# Substitutions in a minibinder against a chalcone isomerase domain-containing protein

The target is a chalcone isomerase domain-containing protein from Oxalobacteraceae.

Target sequence: MLSNSCCKRPDPAWLRLARQGVLLCCFLASGLCSAASWRDELPRAEALGEGELRWLGFRIYRATLWAEQRPFQPERAFALQLHYYRSISRQRLVQTSLDEIQRLNGAAIDAVTLAQWDKSLNRAFTDVAPGEELTGVYVPGHGMRFYNQQRLLADIDDPQLARAFFGIWLDERTRDQDLRRKLMGATQ

Starting minibinder, 67 residues: QENLSPEEQTEAEREAYLMVKYFEKAKKNGGPELRSMTYEQFVAYMEEMSMLFQAGQAEEDQRTEEQ

Here is the predicted structure of the unmutated complex.
Amino acid sequence: MLSNSCCKRPDPAWLRLARQGVLLCCFLASGLCSAASWRDELPRAEALGEGELRWLGFRIYRATLWAEQRPFQPERAFALQLHYYRSISRQRLVQTSLDEIQRLNGAAIDAVTLAQWDKSLNRAFTDVAPGEELTGVYVPGHGMRFYNQQRLLADIDDPQLARAFFGIWLDERTRDQDLRRKLMGATQ
Amino acid sequence: QENLSPEEQTEAEREAYLMVKYFEKAKKNGGPELRSMTYEQFVAYMEEMSMLFQAGQAEEDQRTEEQ
């Protein structure tokens, strides 16, 4: 009867439940990891404003500026969310960004820096299709992070590039002053 | 496109009309390369040009050069 006393712990059922629980947790954790969002960086962000970029009557994208404070403070964290209406290649997205950065910053940007920025933006961007989004998060003192609707795409540790990139929409010299005003909520 | 709201469908229809209108203008008044394009080629060309928004001045610059 000593052998019966040694079987006090029914290991099979408990071990199976613990193993199934671990597998379920791993499955759930994997699903949760795939859902990372820029909102985790800015949990209290609200839309300050939004506007559409149009060309010859065609919609290109809708932009929304997200921040945790009013009025907008460009030195604090914010997100710029772009919702595209067009299929645009990664190469096109990078080239148009660099072209506008160069226009706003002129000859102050040397060729080595431009090559580094080209490489950084190629890591950050993907092709987009209609209805897809790219969201850039400005991270003060660090640089910027890019998200699509599903995940983090890139973490760019370059404060100078981050200022130049977001300047495309937010610099006082931007080509689209109406979009800038709509983003910042100045006339709303 | 298939999951578009009624408002987005109306916009898509207007944009399709504009594309045809611009294609017809290119056939009539464009240079040799534009006139030789198929409609599908022209749509691709217009999509490439649409990313020159920051160069919205390019349309205005073109008018200035012609005058």

All structures and outcomes here are computed rather than measured, with each effect judged by comparing predicted interfaces.

1. The first candidate, E11L/L18A, ranks lower than the starting design, which remains the incumbent. Both positions lie on binder helix 1, where E11 forms a salt bridge with target R54 and rests against target R59, while L18 covers target G57 and F58. With both replaced, the model cannot place the binder reliably. Losing the charge pair or shrinking the hydrophobic side chain could each be responsible.

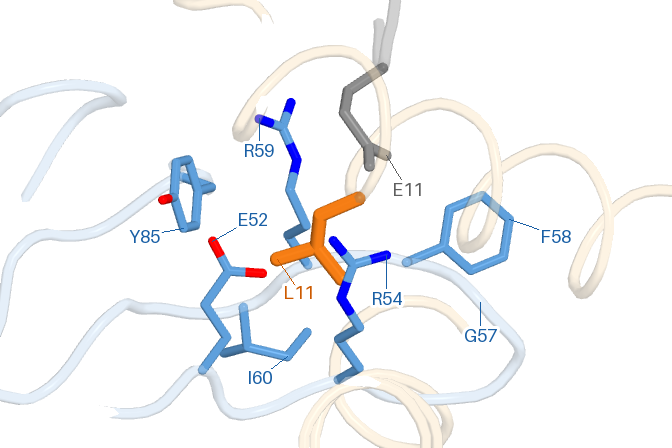
E11L is laid onto the earlier pose, with the old side chain gray, the new one orange, and target residues including R54 and R59 blue. The close-ups each come from a single predicted structure, whose polar contacts are dashed; the text follows the consensus of the predictions, so the two can differ.

2. With F53E, on binder helix 3, the modelled interface deteriorates. The phenylalanine touches target L53, a strand residue, whereas the glutamate variant has no well-defined docking position. A likely reason is that a carboxylate is costly to strip of water beside a hydrophobic side chain.

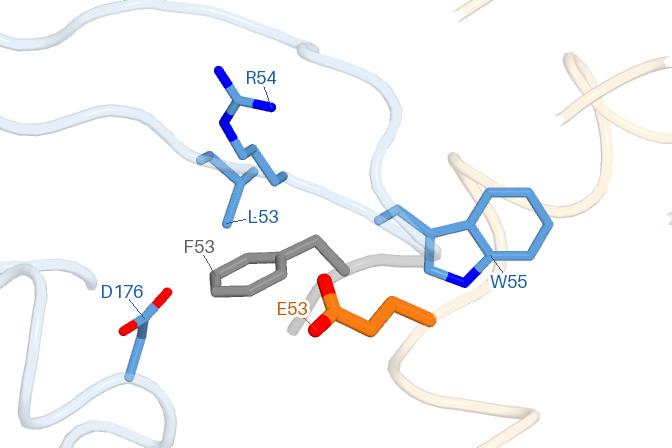
F53E is shown with target L53, R54, W55 and D176.

3. E11D comes out behind in the prediction. It keeps the negative charge on helix 1 but shortens the side chain that reaches target R54 and R59, and the binder's placement becomes uncertain. Charge alone appears insufficient here, perhaps because the salt bridge needs the extra methylene of glutamate.

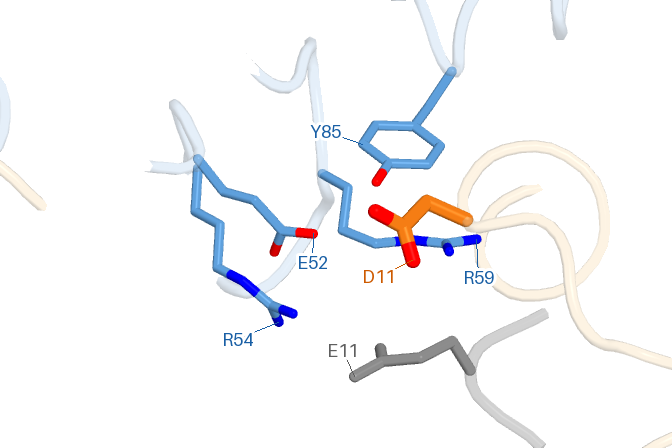
E11D is overlaid on the earlier pose near target E52, R54, R59 and Y85.

4. The pair L18K/E48R is predicted to be damaging. In the incumbent, binder L18 lies against target G57 and F58, and binder E48, on helix 3, makes a salt bridge with target R92. The candidate gives no dependable arrangement to inspect. It would put a charge on a nonpolar contact and set arginine against arginine, and either could account for the loss.

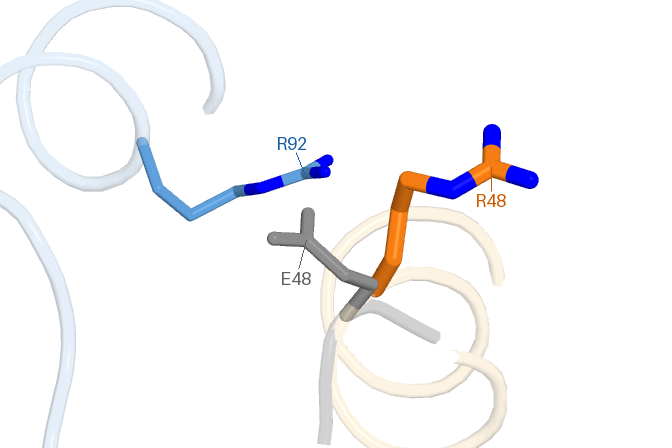
E48R is superimposed on the earlier pose beside target R92.

5. E15L makes the design less likely to bind, by the model. From helix 1, the glutamate forms salt bridges with target R59 and R86, hydrogen-bonds to the backbone of that R59, and leans on target F58. Leucine could offer a nonpolar surface but none of the polar interactions, which probably explains why the model no longer settles on a pose.

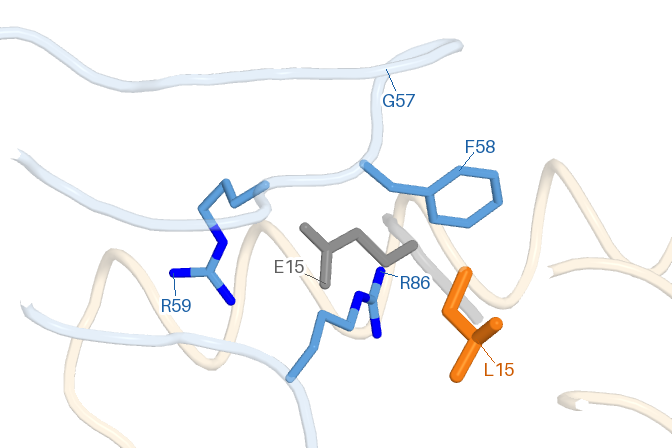
E15L is laid onto the earlier pose among target G57, F58, R59 and R86.

6. With S50F, on helix 3, the modelled interface improves, and this candidate becomes the incumbent. Serine contacts only target W55, while phenylalanine keeps that contact and extends to target F58 and R86 as the binder shifts its pose. The ring seems to fill space between the target's aromatic side chains and the arginine that serine is too small to occupy.

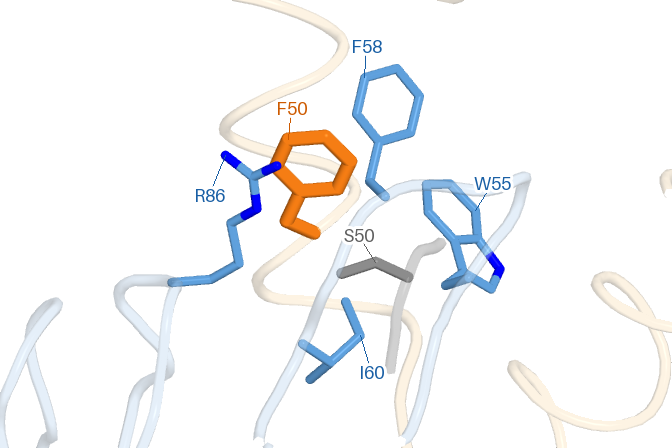
S50F is shown with target W55, F58, I60 and R86.

7. F50R ranks lower than the new incumbent. The ring that meets target W55, F58 and R86 gives way to a long cationic side chain, and the docking becomes unreliable. Arginine can stack on aromatic rings, but here it would also approach target R86. The position seems to need hydrophobic character as well as size.

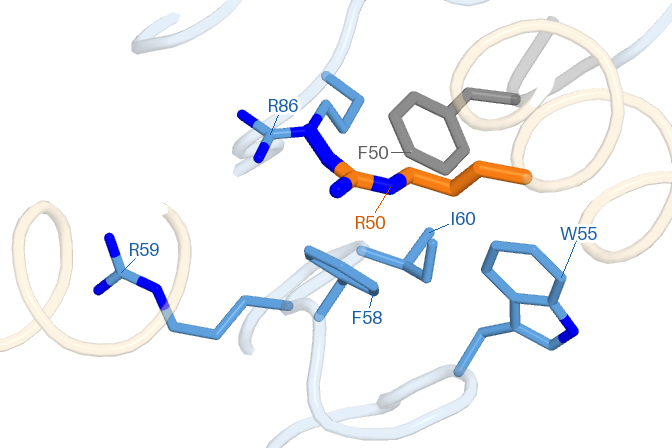
F50R appears alongside target W55, F58, R59, I60 and R86.

8. F50E falls far behind in the prediction. Again the phenylalanine's contacts with target W55, F58 and R86 are given up, with no trustworthy pose to replace them. One might expect glutamate to pair with the arginine, but the cost of burying a charge among aromatic rings presumably dominates. Binder F50 stays.

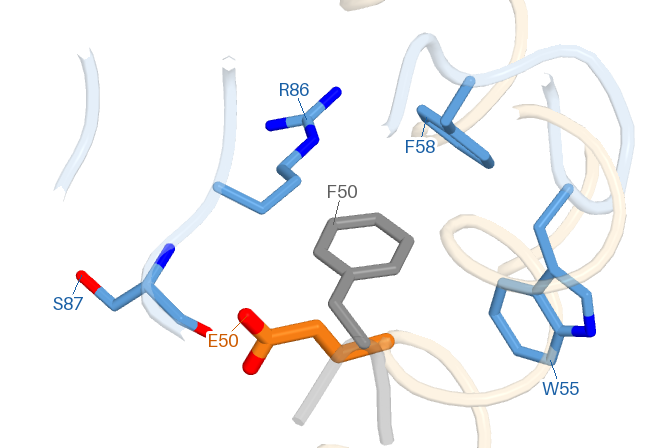
F50E is overlaid on the earlier pose with target W55, F58, R86 and S87.

9. The candidate M19R/E65N is less likely to bind, according to the model. In the incumbent, M19 on binder helix 1 touches target F58, and E65 on binder helix 4 touches target L56. The variant cannot be positioned with confidence. Adding a charge beside target F58 is a plausible cause, though its effect cannot be separated from that of E65N.

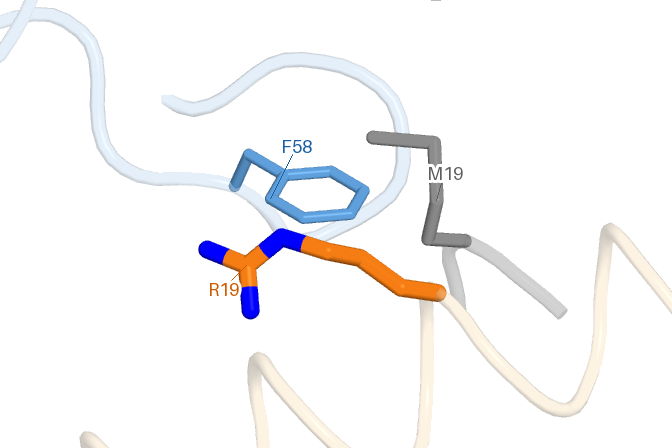
M19R is shown next to target F58.

10. M19D on its own is predicted to be severely damaging. Methionine offers target F58 a flexible, nonpolar surface, whereas aspartate is short and charged, and it leaves the binding mode unresolved. Aspartate is also a poor helix former. Together with the previous candidate, this suggests that binder position 19 needs a hydrophobic side chain.

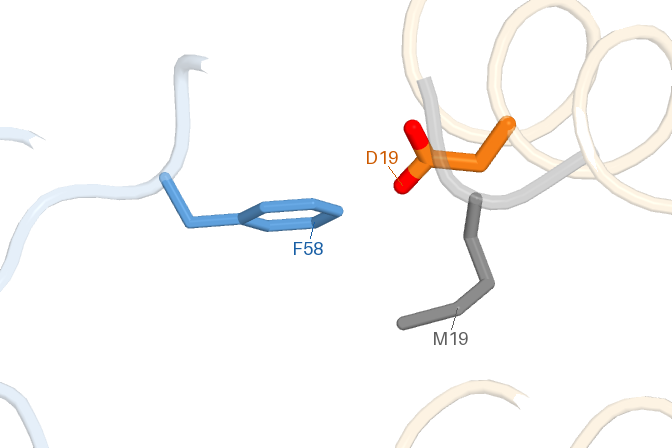
M19D is superimposed on the earlier pose beside target F58.

11. E60W/R63Y, both on helix 4, ranks about level with the incumbent and is not carried forward. Binder E60 has no consistent partner, while the tryptophan reaches target L56. Binder R63 sits near the like charge of target R175, while the tyrosine makes no lasting contact. The pose also moves, bringing binder F53 against target I60, binder Q54 against target R175, and binder Q57 into a hydrogen bond with target W55. These changes look favorable, so the contacts do not explain the unchanged ranking.

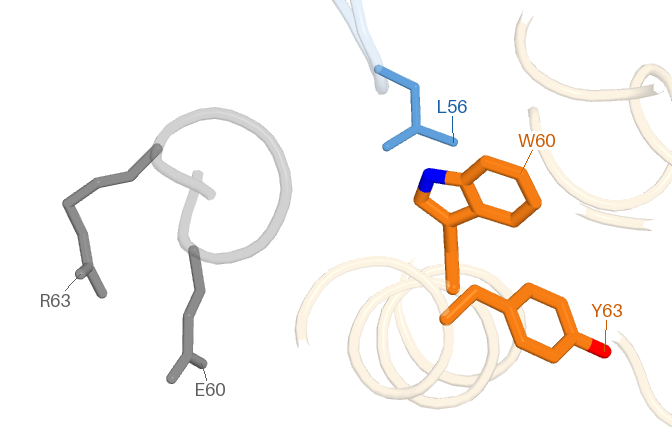
E60W/R63Y is shown with target L56, the old binder laid onto the new pose.

12. A55F, in the binder loop after helix 3, ranks far higher and becomes the incumbent. Alanine reaches only target T96. Phenylalanine keeps that contact and adds target E100, I168 and W169, all in helices. The gain probably comes from burying a broad ring against the isoleucine and tryptophan, a hydrophobic surface beyond the reach of a methyl group.

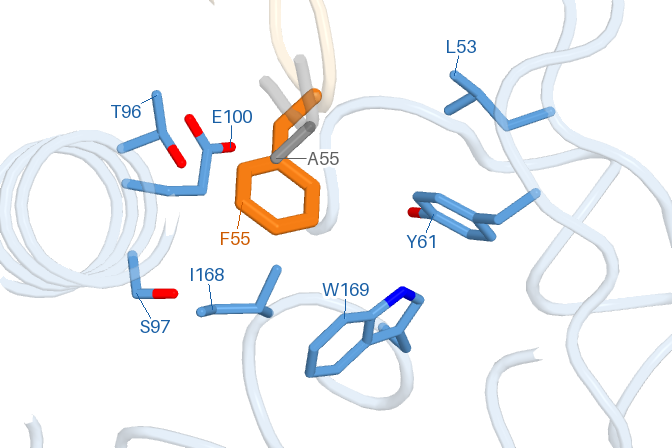
A55F is shown among target residues including T96, E100, I168 and W169.

13. With F55S, the modelled interface deteriorates sharply, so the phenylalanine is retained. Serine only grazes target T96 and D99, giving up the ring's contacts with target E100, I168 and W169. Nearby, binder L52 parts from target R92, and binder Q54 loses both its contact with target I88 and its hydrogen bond to target T96. A new contact between binder E59 and target R175 does not compensate. The ring appears to act as an anchor that also holds its neighbors in place.

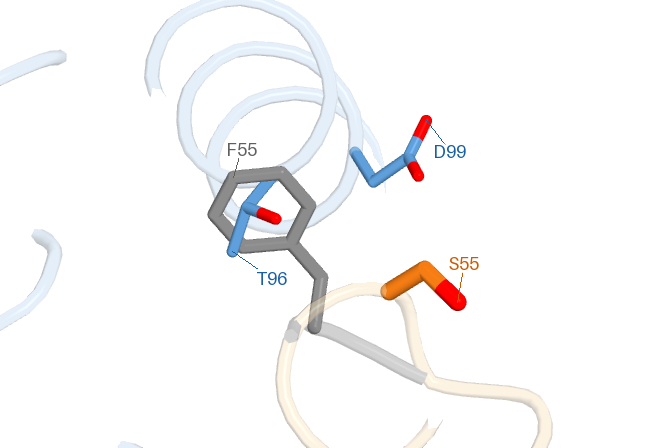
F55S is shown near target T96 and D99, with the old binder overlaid on the new pose.

14. Q62E is predicted to be tolerated, with essentially no change in rank, and the incumbent stands. Neither glutamine nor glutamate at this helix 4 position engages the target consistently, so the added charge presumably has little to act on.

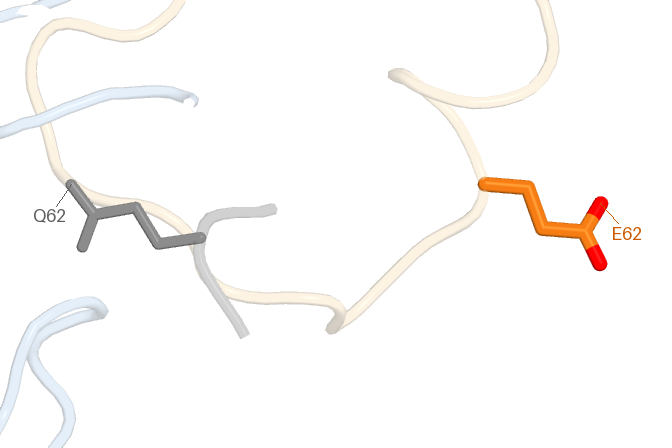
Q62E is shown with the old binder laid onto the new pose and no target residue close enough to draw.

15. M51Q/F53A, on helix 3, comes out ahead in the prediction, and both substitutions pass into the incumbent. Glutamine preserves the methionine's contacts with target I88 and R92 and adds hydrogen bonds to the backbone and side chain of target S89. Binder F53 by now lies against target W55, and alanine maintains that contact. An amide suits the polar groups of this target loop and may supply the gain, but neither substitution is tested alone, so the credit belongs to the pair.

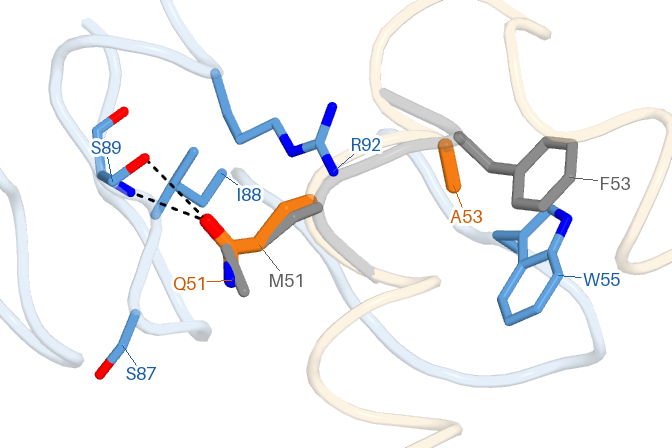
M51Q/F53A is shown with target W55, S87, I88, S89 and R92.

16. E15K leaves the design far less likely to bind, by the model. The incumbent's glutamate still pairs with target R59 and R86, hydrogen-bonds to the backbone of the former and touches target F58. With lysine, no convincing placement emerges, probably because a positive charge now faces both arginines. Like E15L, this points to a need for the carboxylate.

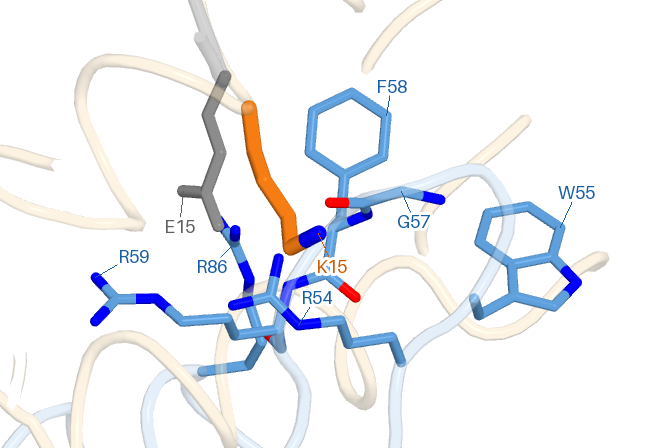
E15K is laid onto the earlier pose near target residues including F58, R59 and R86.

17. L18A/L52K ranks lower, and neither substitution is kept. On binder helix 1, alanine still touches target F58 but loses the leucine's contact with target G57. On helix 3, lysine lies against target R92 as leucine does, but brings a like charge with it. Thinner packing, repulsion or both may be at work.

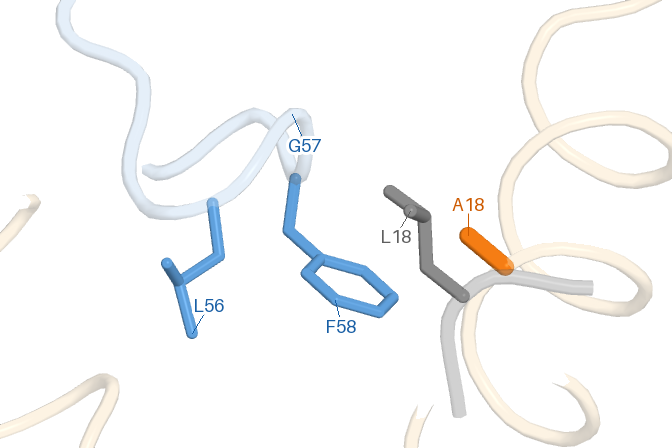
L18A is shown with target L56, G57 and F58.

The best design overall is candidate 15, which carries S50F/M51Q/F53A/A55F and ranks far higher than the starting design, with a confidently predicted interface.

Final sequence: QENLSPEEQTEAEREAYLMVKYFEKAKKNGGPELRSMTYEQFVAYMEEMFQLAQFGQAEEDQRTEEQ

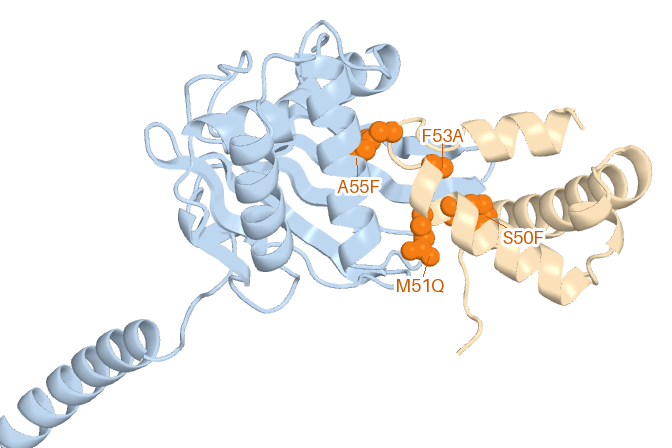
The whole final complex is shown with the target pale blue, the binder pale orange, and the side chains that differ from the start as orange spheres.

The predictions favor a binder that surrounds target W55 and F58 with hydrophobic side chains and meets the nearby arginines with acidic ones. On binder helix 1, that means glutamate at 15 for target R59 and R86, and glutamate in preference to aspartate at 11 for target R54. Binder L18, M19 and Y22 cover target F58. The case for a nonpolar side chain is clearest at 19, since L18 is only changed in pairs and Y22 is never varied.

On binder helix 3 and the following loop, the model prefers phenylalanine at 50, against target W55, F58, I60 and R86, and especially at 55, against target T96, E100, I168 and W169. Between these anchors it favors glutamine at 51, hydrogen-bonded to target S89, together with alanine at 53. Binder E48 and L52 meet target R92 with a salt bridge and a nonpolar contact, respectively. The substitutions tried at binder positions 60, 62 and 63 make little difference.

The changes to avoid in the binder, by these predictions, are removing or reversing the charge at 15, shortening the glutamate at 11, putting a charge at 19 or 50 or an acid at 53, and leaving a small side chain at 50 or 55. Positive charges at 18, 48 and 52 also look unfavorable, though that rests on paired substitutions alone.